A nanobody against a Trm112 family protein

The starting design is a nanobody (VHH) that the calculation cannot seat with confidence on its target, a Trm112 family protein from Candidatus Nitrosotenuis sp. All structures and outcomes here are computational predictions, with no binding measured in an experiment.

Target sequence: MNKKMMDMLVCPIDKHFPLELIEIKSKQDIVMEGALFCVKCARFYPIIEEIPIMLPDELRDKKQDMDFLKNNKNTLPQKIIKDAKPWHL

Starting nanobody: QVQLVESGGGLVQPRGSLRLSCAASGFTFSIVNMSWYRQAPGKEREMVSTIGIDSDRTNYSDSVKGRFTISRDNAKNTVYLHMNSLKPEDTAVYYCNAQGLRENPWGQGTQVTVSS

In silico complex, binder last:
């Protein structure tokens, strides 16, 4: 994901702006792995292979999302790991 | 500037088929969920279908499930709605819209009229 997209993105659920960006792996202006977080509804959206997974809950893949959280447990903030929607560890 | 341009509407007989297109510009199309909505005269705009950024994630309203298919072509910045088994109740102006954009204008829409 190019970081410039942060000026254009809102939470797909509640339209909140700005989203919080958490970078796990980046190269210059490109976030390769990370997360977007909505402080209003407490939803997180993984960034995997440069692609933010900004889907409504019914289109989310729970297994993929839980694996993402487990793999990044020590890197992501506790508000995501412990308390985020639609699911958390 | 976010722009959404719908096309492919027209007059069709019941049980007919149409393919709608929505050309998008002014944003990174491949990272945005796309939806189709419709508005019949005197009714509120309603969601018809949504497609995720991975084309395998789709959702449909109950009124169109099994008859309509949403798809996208990220190389062409285009989302499609394939409409089969059309009914007079499907008569509406159809709009596409993006989810998760800060600027999110509606396009002109495309008229679909199913004759009775």
């Amino acid at each position: 994901m190019n970081k410039k997209m942060m000026d254009m993105l809102v939470c797909p659920i509640d339209k909140h702006f700005p989203l919080e960006l958490i970078e796990i792996k980046s190269k210059q202006d490109i976030v390769m792995e990370g997360a977007l977080f909505c402080v209003k509804c407490a939803r997180f959206y993984p960034i995997i292979e440069e692609i933010p997974i900004m889907l409504p809950d019914e289109l989310r893949d729970k297994k993929q999302d839980m694996d993402f959280l487990k793999n990044n447990k020590n890197t992501l903030p506790q508000k995501i790991i412990k308390d985020a929607k639609p699911w958390h560890l | 500037q976010v722009q959404l341009v719908e096309s492919g509407g027209g007059l069709v007989q019941p049980r007919g088929s149409l393919r709608l297109s929505c050309a998008a510009s002014g944003f990174t199309f491949s990272i945005v969920n796309m939806s189709w909505y419709r508005q019949a005269p005197g009714k509120e705009r309603e969601m018809v279908s949504t497609i995720g950024i991975d084309s395998d994630r789709t959702n449909y309203s109950d009124s169109v499930k099994g008859r309509f298919t949403i798809s996208r072509d990220n190389a062409k910045n285009t989302v499609y709605l394939h409409m089969n088994s059309l009914k007079p109740e499907d008569t509406a102006v159809y709009y596409c819209n993006a989810q998760g954009l800060r600027e999110n204008p509606w396009g002109q829409g495309t008229q679909v009229t199913v004759s009775s």

Numbering runs sequentially along each chain, without an antibody scheme. Every edit is to the binder, and each variant is built on and compared with the incumbent, the best design so far.

1. R102W, in CDR3, ranks lower. An aromatic side chain replaces a flexible, charged one, but neither design settles into a reliable pose, so contacts cannot explain the difference. R102 stays.

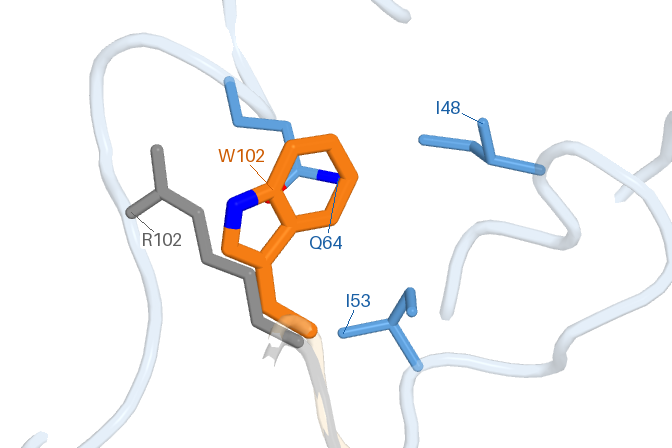
R102W near target I48, I53 and Q64, with the old binder laid onto the new pose; in close-ups the old side chain is gray, the new one orange and target residues blue. Here and below, any dashes link polar atoms that lie close in one sampled model; the text follows the consensus of the predictions, so the two can differ.

2. I53T, in CDR2, is favored by the calculation. The binder now takes a well-defined pose, with T53 against I51 on a target strand. Threonine keeps isoleucine's branching but is smaller and more polar, which may suit a partly exposed position. This variant becomes the incumbent.

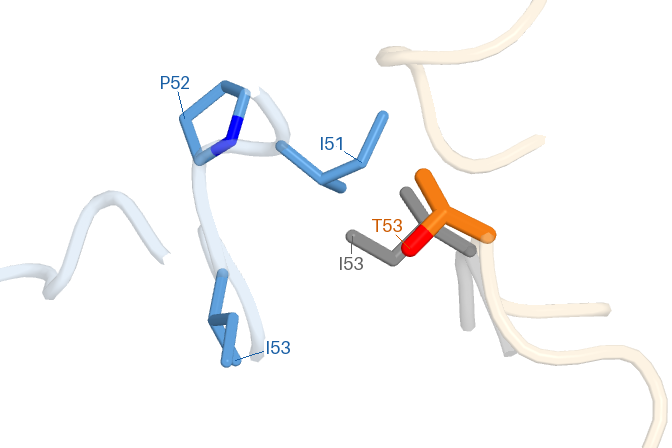
Binder I53T with target I51, P52 and I53.

3. I31R, in CDR1, is predicted to bind far worse. Binder I31 rests on the target's helical M5 and strand residue P52; with arginine, the pose becomes uncertain. A long, charged side chain probably fits this nonpolar patch poorly. I31 stays.

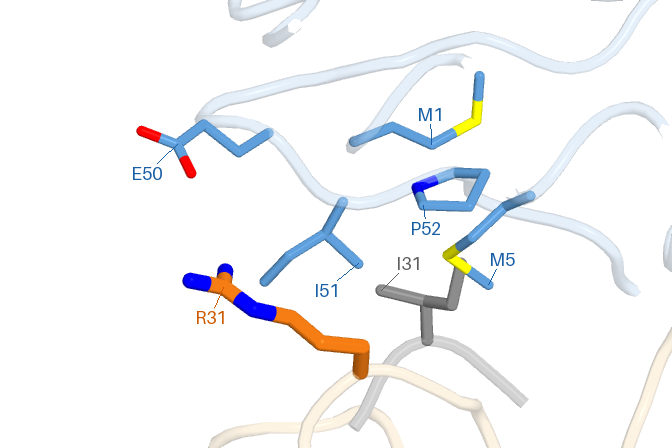
I31R with target M1, M5, E50, I51 and P52.

4. F27K and I31P, both in CDR1, rank lower together. In the incumbent, F27 lies against target M8 and I31 against target M5 and P52. The variant has no dependable placement. Lysine adds charge and proline constrains the backbone, so either could disturb this hydrophobic contact. Neither is kept.

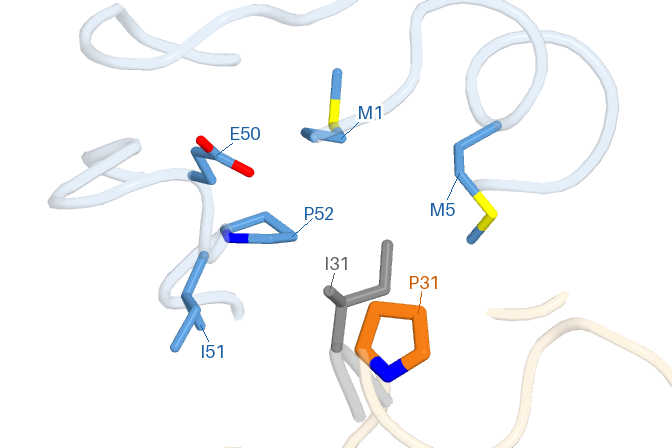
I31P with target M1, M5, E50, I51 and P52.

5. G100N, in CDR3, leaves the ranking about the same. The backbone hydrogen bond to target V10 survives, asparagine adds contact with target P12 and M54, and binder R57 comes against target D61. There seems to be room for a modest side chain, but the added contacts bring no clear gain. G100 stays.

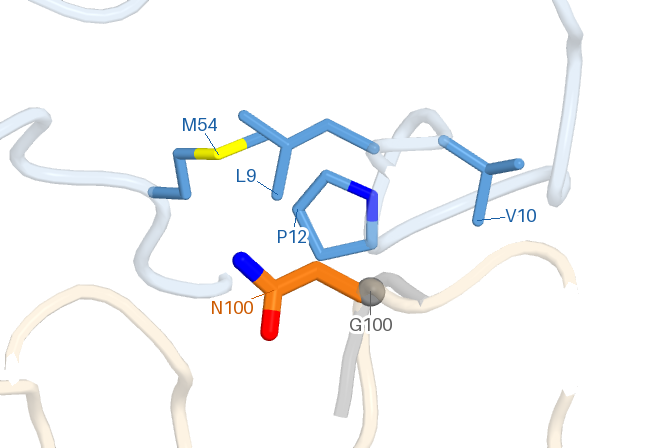
G100N with target L9, V10, P12 and M54.

6. With L101D, in CDR3, predicted affinity decreases sharply. Binder L101 only brushes target M5, M8, L9 and V10, yet the aspartate variant loses its defined pose. Placing a carboxylate among these nonpolar residues is probably costly. The edit is dropped.

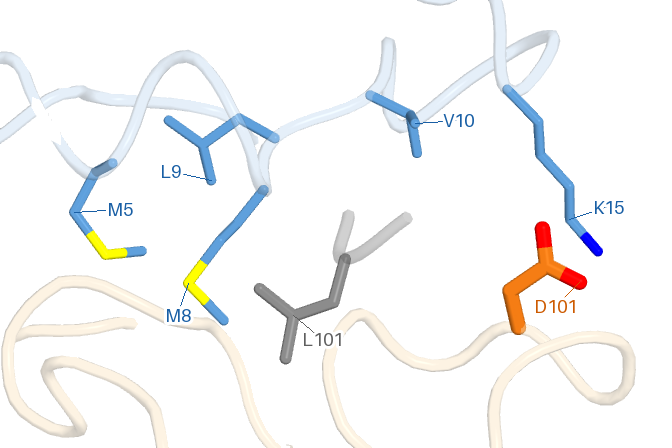
L101D with target M5, M8, L9, V10 and K15, the variant laid onto the earlier design's pose.

7. L101F also ranks far lower. Phenylalanine keeps the position hydrophobic, but again the binder cannot be placed reliably. Together with the aspartate result, this suggests that leucine's size and shape matter as well as its nonpolar character, however light its contacts. L101 stays.

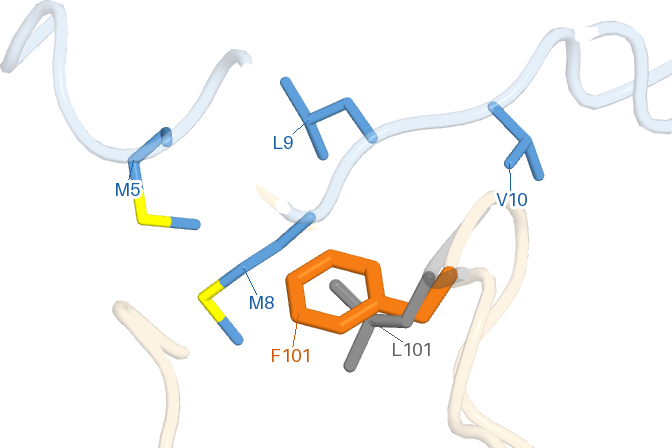
L101F with target M5, M8, L9 and V10.

8. G52S and T58W, both in CDR2, are together predicted to strengthen binding. Serine turns a glancing contact with target L55 into firmer packing, and W58 grazes target L59, whereas threonine made no lasting contact. Binder N33 also settles against target L55. Binder R57 gives up hydrogen bonds to target Q64 and the L59 backbone, and meets target D61. Closer packing around L55 may explain the gain, though neither edit can be credited alone. Both enter the incumbent.

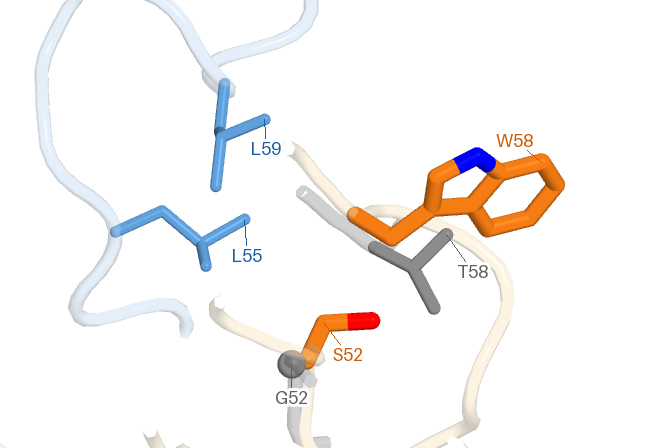
G52S and T58W with target L55 and L59.

9. S52E is strongly disfavored by the calculation. Glutamate still touches target L55, but binder N33 and R57 lose their packing there, and N33 loses its hydrogen bond to the target M54 backbone. Firmer contacts from binder F27 to target M5 and M8, and from binder L101 to M8, do not compensate. The larger, charged side chain appears to push its neighbors out of place. S52 stays.

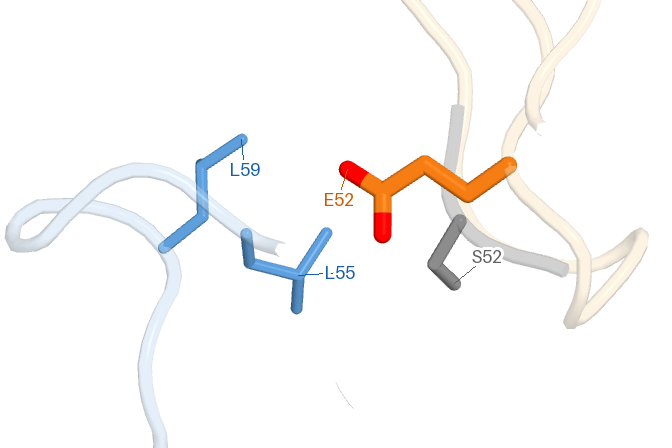
S52E with target L55 and L59.

10. Q99K, in CDR3, is predicted to bind about as well as the incumbent. Glutamine skims target P56, while lysine skims target P12. One long, polar side chain replaces another, and neither makes substantial contact. The incumbent is unchanged.

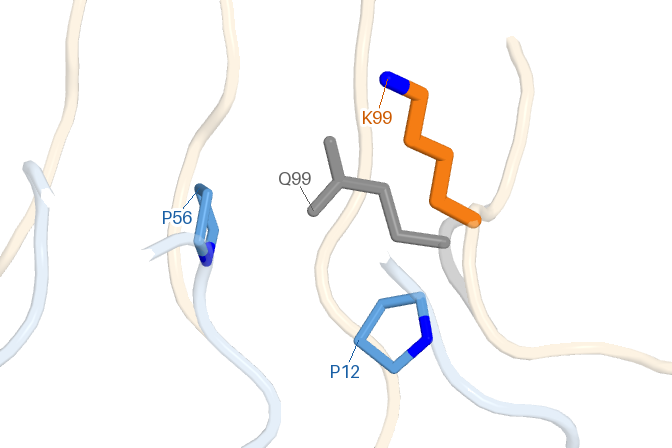
Q99K with target P12 and P56.

11. S30F and I31F, in CDR1, together rank far lower. Binder F30, like the serine, only grazes target I51. F31 keeps the contacts with target M5 and P52 and adds M1 and I51, while binder R57 regains its hydrogen bond to the target L59 backbone. However, binder N33 and S52 both lose their packing against target L55. The added bulk may shift the binder off that leucine, though the two edits cannot be separated. Both are dropped.

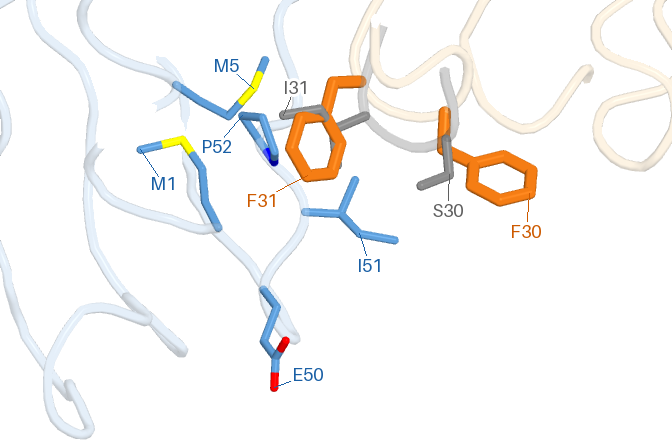
S30F and I31F with target M1, M5, E50, I51 and P52.

12. N33F, in CDR1, is predicted to weaken binding greatly. Binder N33 hydrogen-bonds to the target M54 backbone and sits against L55; with phenylalanine, the pose is no longer clear. The ring cannot replace the amide's hydrogen bond and may be too large for the space. N33 stays.

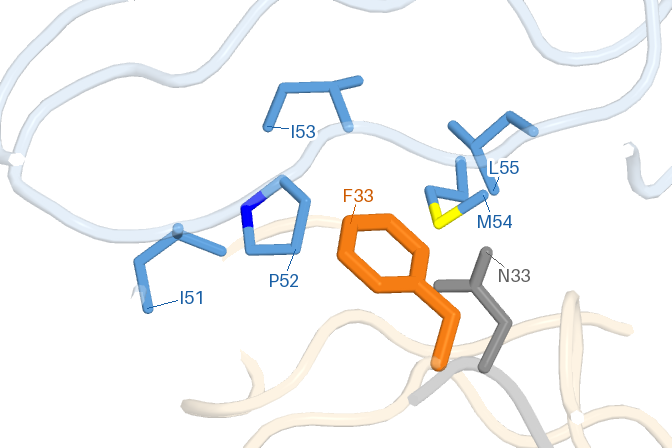
N33F with target I51, P52, I53, M54 and L55.

13. For F27R in CDR1 combined with N59D in CDR2, predicted affinity decreases steeply. In the incumbent, binder F27 lightly touches target M8 and binder N59 leans on target L59. The variant has no trustworthy pose. Both edits put charge beside nonpolar residues, and the aspartate may also be repelled by target E58, but their shares are unknown. Neither is kept.

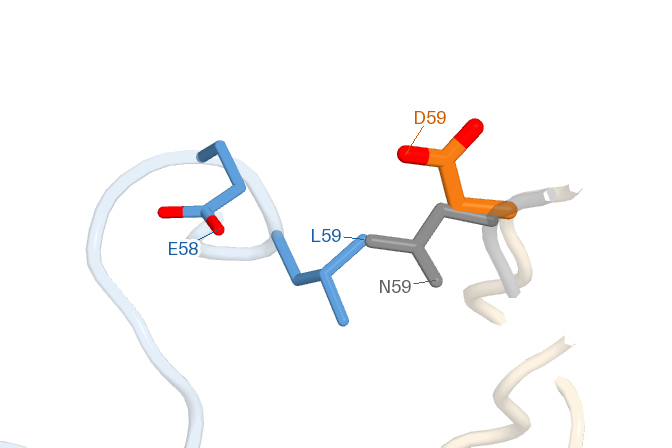
Binder N59D with target E58 and L59.

14. G100R ranks far lower. Binder G100 makes the backbone hydrogen bond to target V10, and with arginine the binder can no longer be docked convincingly. Since asparagine is tolerated, the likely problem is arginine's length or charge rather than the loss of glycine. G100 stays.

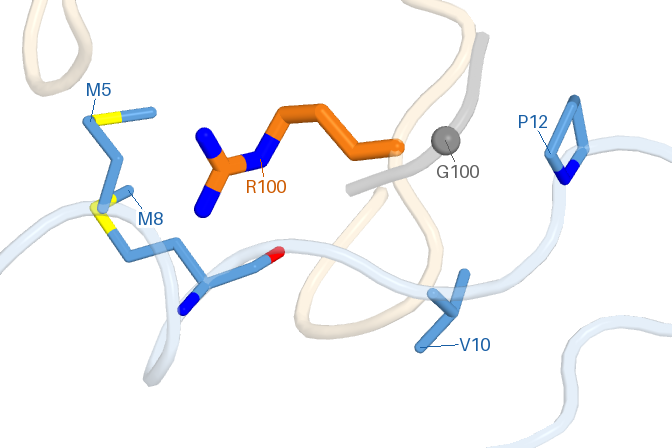
G100R with target M5, M8, V10 and P12, the variant laid onto the earlier design's pose.

15. With Q99I, predicted affinity increases. Glutamine's faint contact with target P56 gives way to isoleucine packed against target P12. A compact, hydrophobic side chain plausibly covers the proline ring better than lysine, which only skims it. This variant becomes the incumbent.

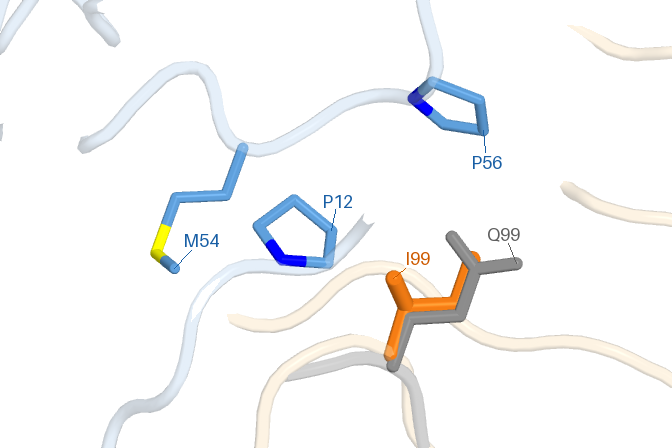
Q99I with target P12, M54 and P56.

16. S52Y in CDR2 with R102K in CDR3 is predicted to bind worse. Binder K102 retains arginine's backbone hydrogen bond to target M8 and its packing against M8, V10 and F17. Y52 reaches beyond target L55 to P56 and L59, while binder F27 and I31 gain contact with target M5 and M1, respectively. But binder N33, T50 and T53 lose their packing against target L55, L59 and I51, respectively. Crowding by tyrosine would fit the glutamate result, although the lysine may also contribute. Both edits are dropped.

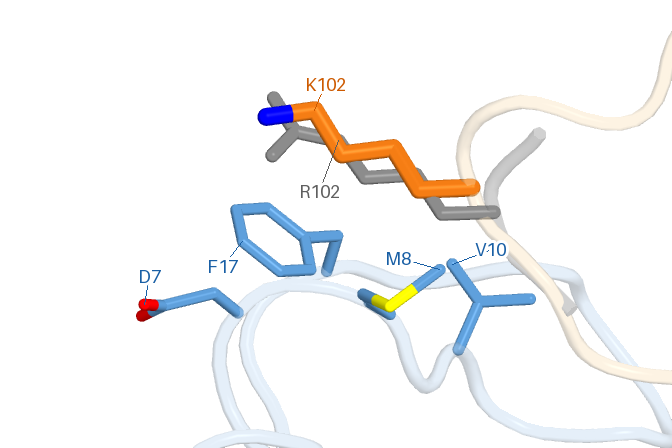
R102K with target D7, M8, V10 and F17.

The best design overall is variant 15, carrying G52S, I53T, T58W and Q99I. It ranks far higher than the start and has a confidently predicted interface.

Final nanobody: QVQLVESGGGLVQPRGSLRLSCAASGFTFSIVNMSWYRQAPGKEREMVSTISTDSDRWNYSDSVKGRFTISRDNAKNTVYLHMNSLKPEDTAVYYCNAIGLRENPWGQGTQVTVSS

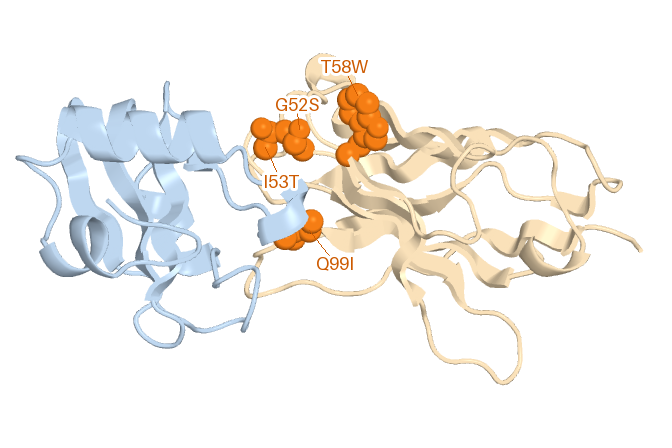
The final complex, with the target pale blue, the binder pale orange and side chains that differ from the start as orange spheres.

On this largely nonpolar target surface, the predictions favor compact side chains and hydrogen bonds to the target backbone. In CDR1, they favor isoleucine at 31, covering target M5, I51 and P52, and asparagine at 33, bonded to the target M54 backbone and resting on L55.

In CDR2, they favor small residues at 52 and 53: serine against target L55 and threonine against target I51. Binder T50 and N59 meet target L59, while binder R57 lies on target L55 and forms a salt bridge with D61. Binder W58 arrives with S52 but is not among the main final contacts, so its own value is unresolved.

In CDR3, they favor isoleucine at 99 over target P12, glycine or the equally tolerated asparagine at 100, and leucine at 101. Binder G100 and R102 make backbone hydrogen bonds to target V10 and M8, respectively, and R102 also lies across target M8, V10 and F17.

The predictions disfavor the charged residues tried at binder positions 31, 52, 100 and 101, and phenylalanine at 33 and 101. Charge at 27 or 59 and aromatic bulk at 30, 31 or 52 are also suspect, though tested only in paired edits. Above all, they disfavor extra contacts gained at the cost of the packing around target L55.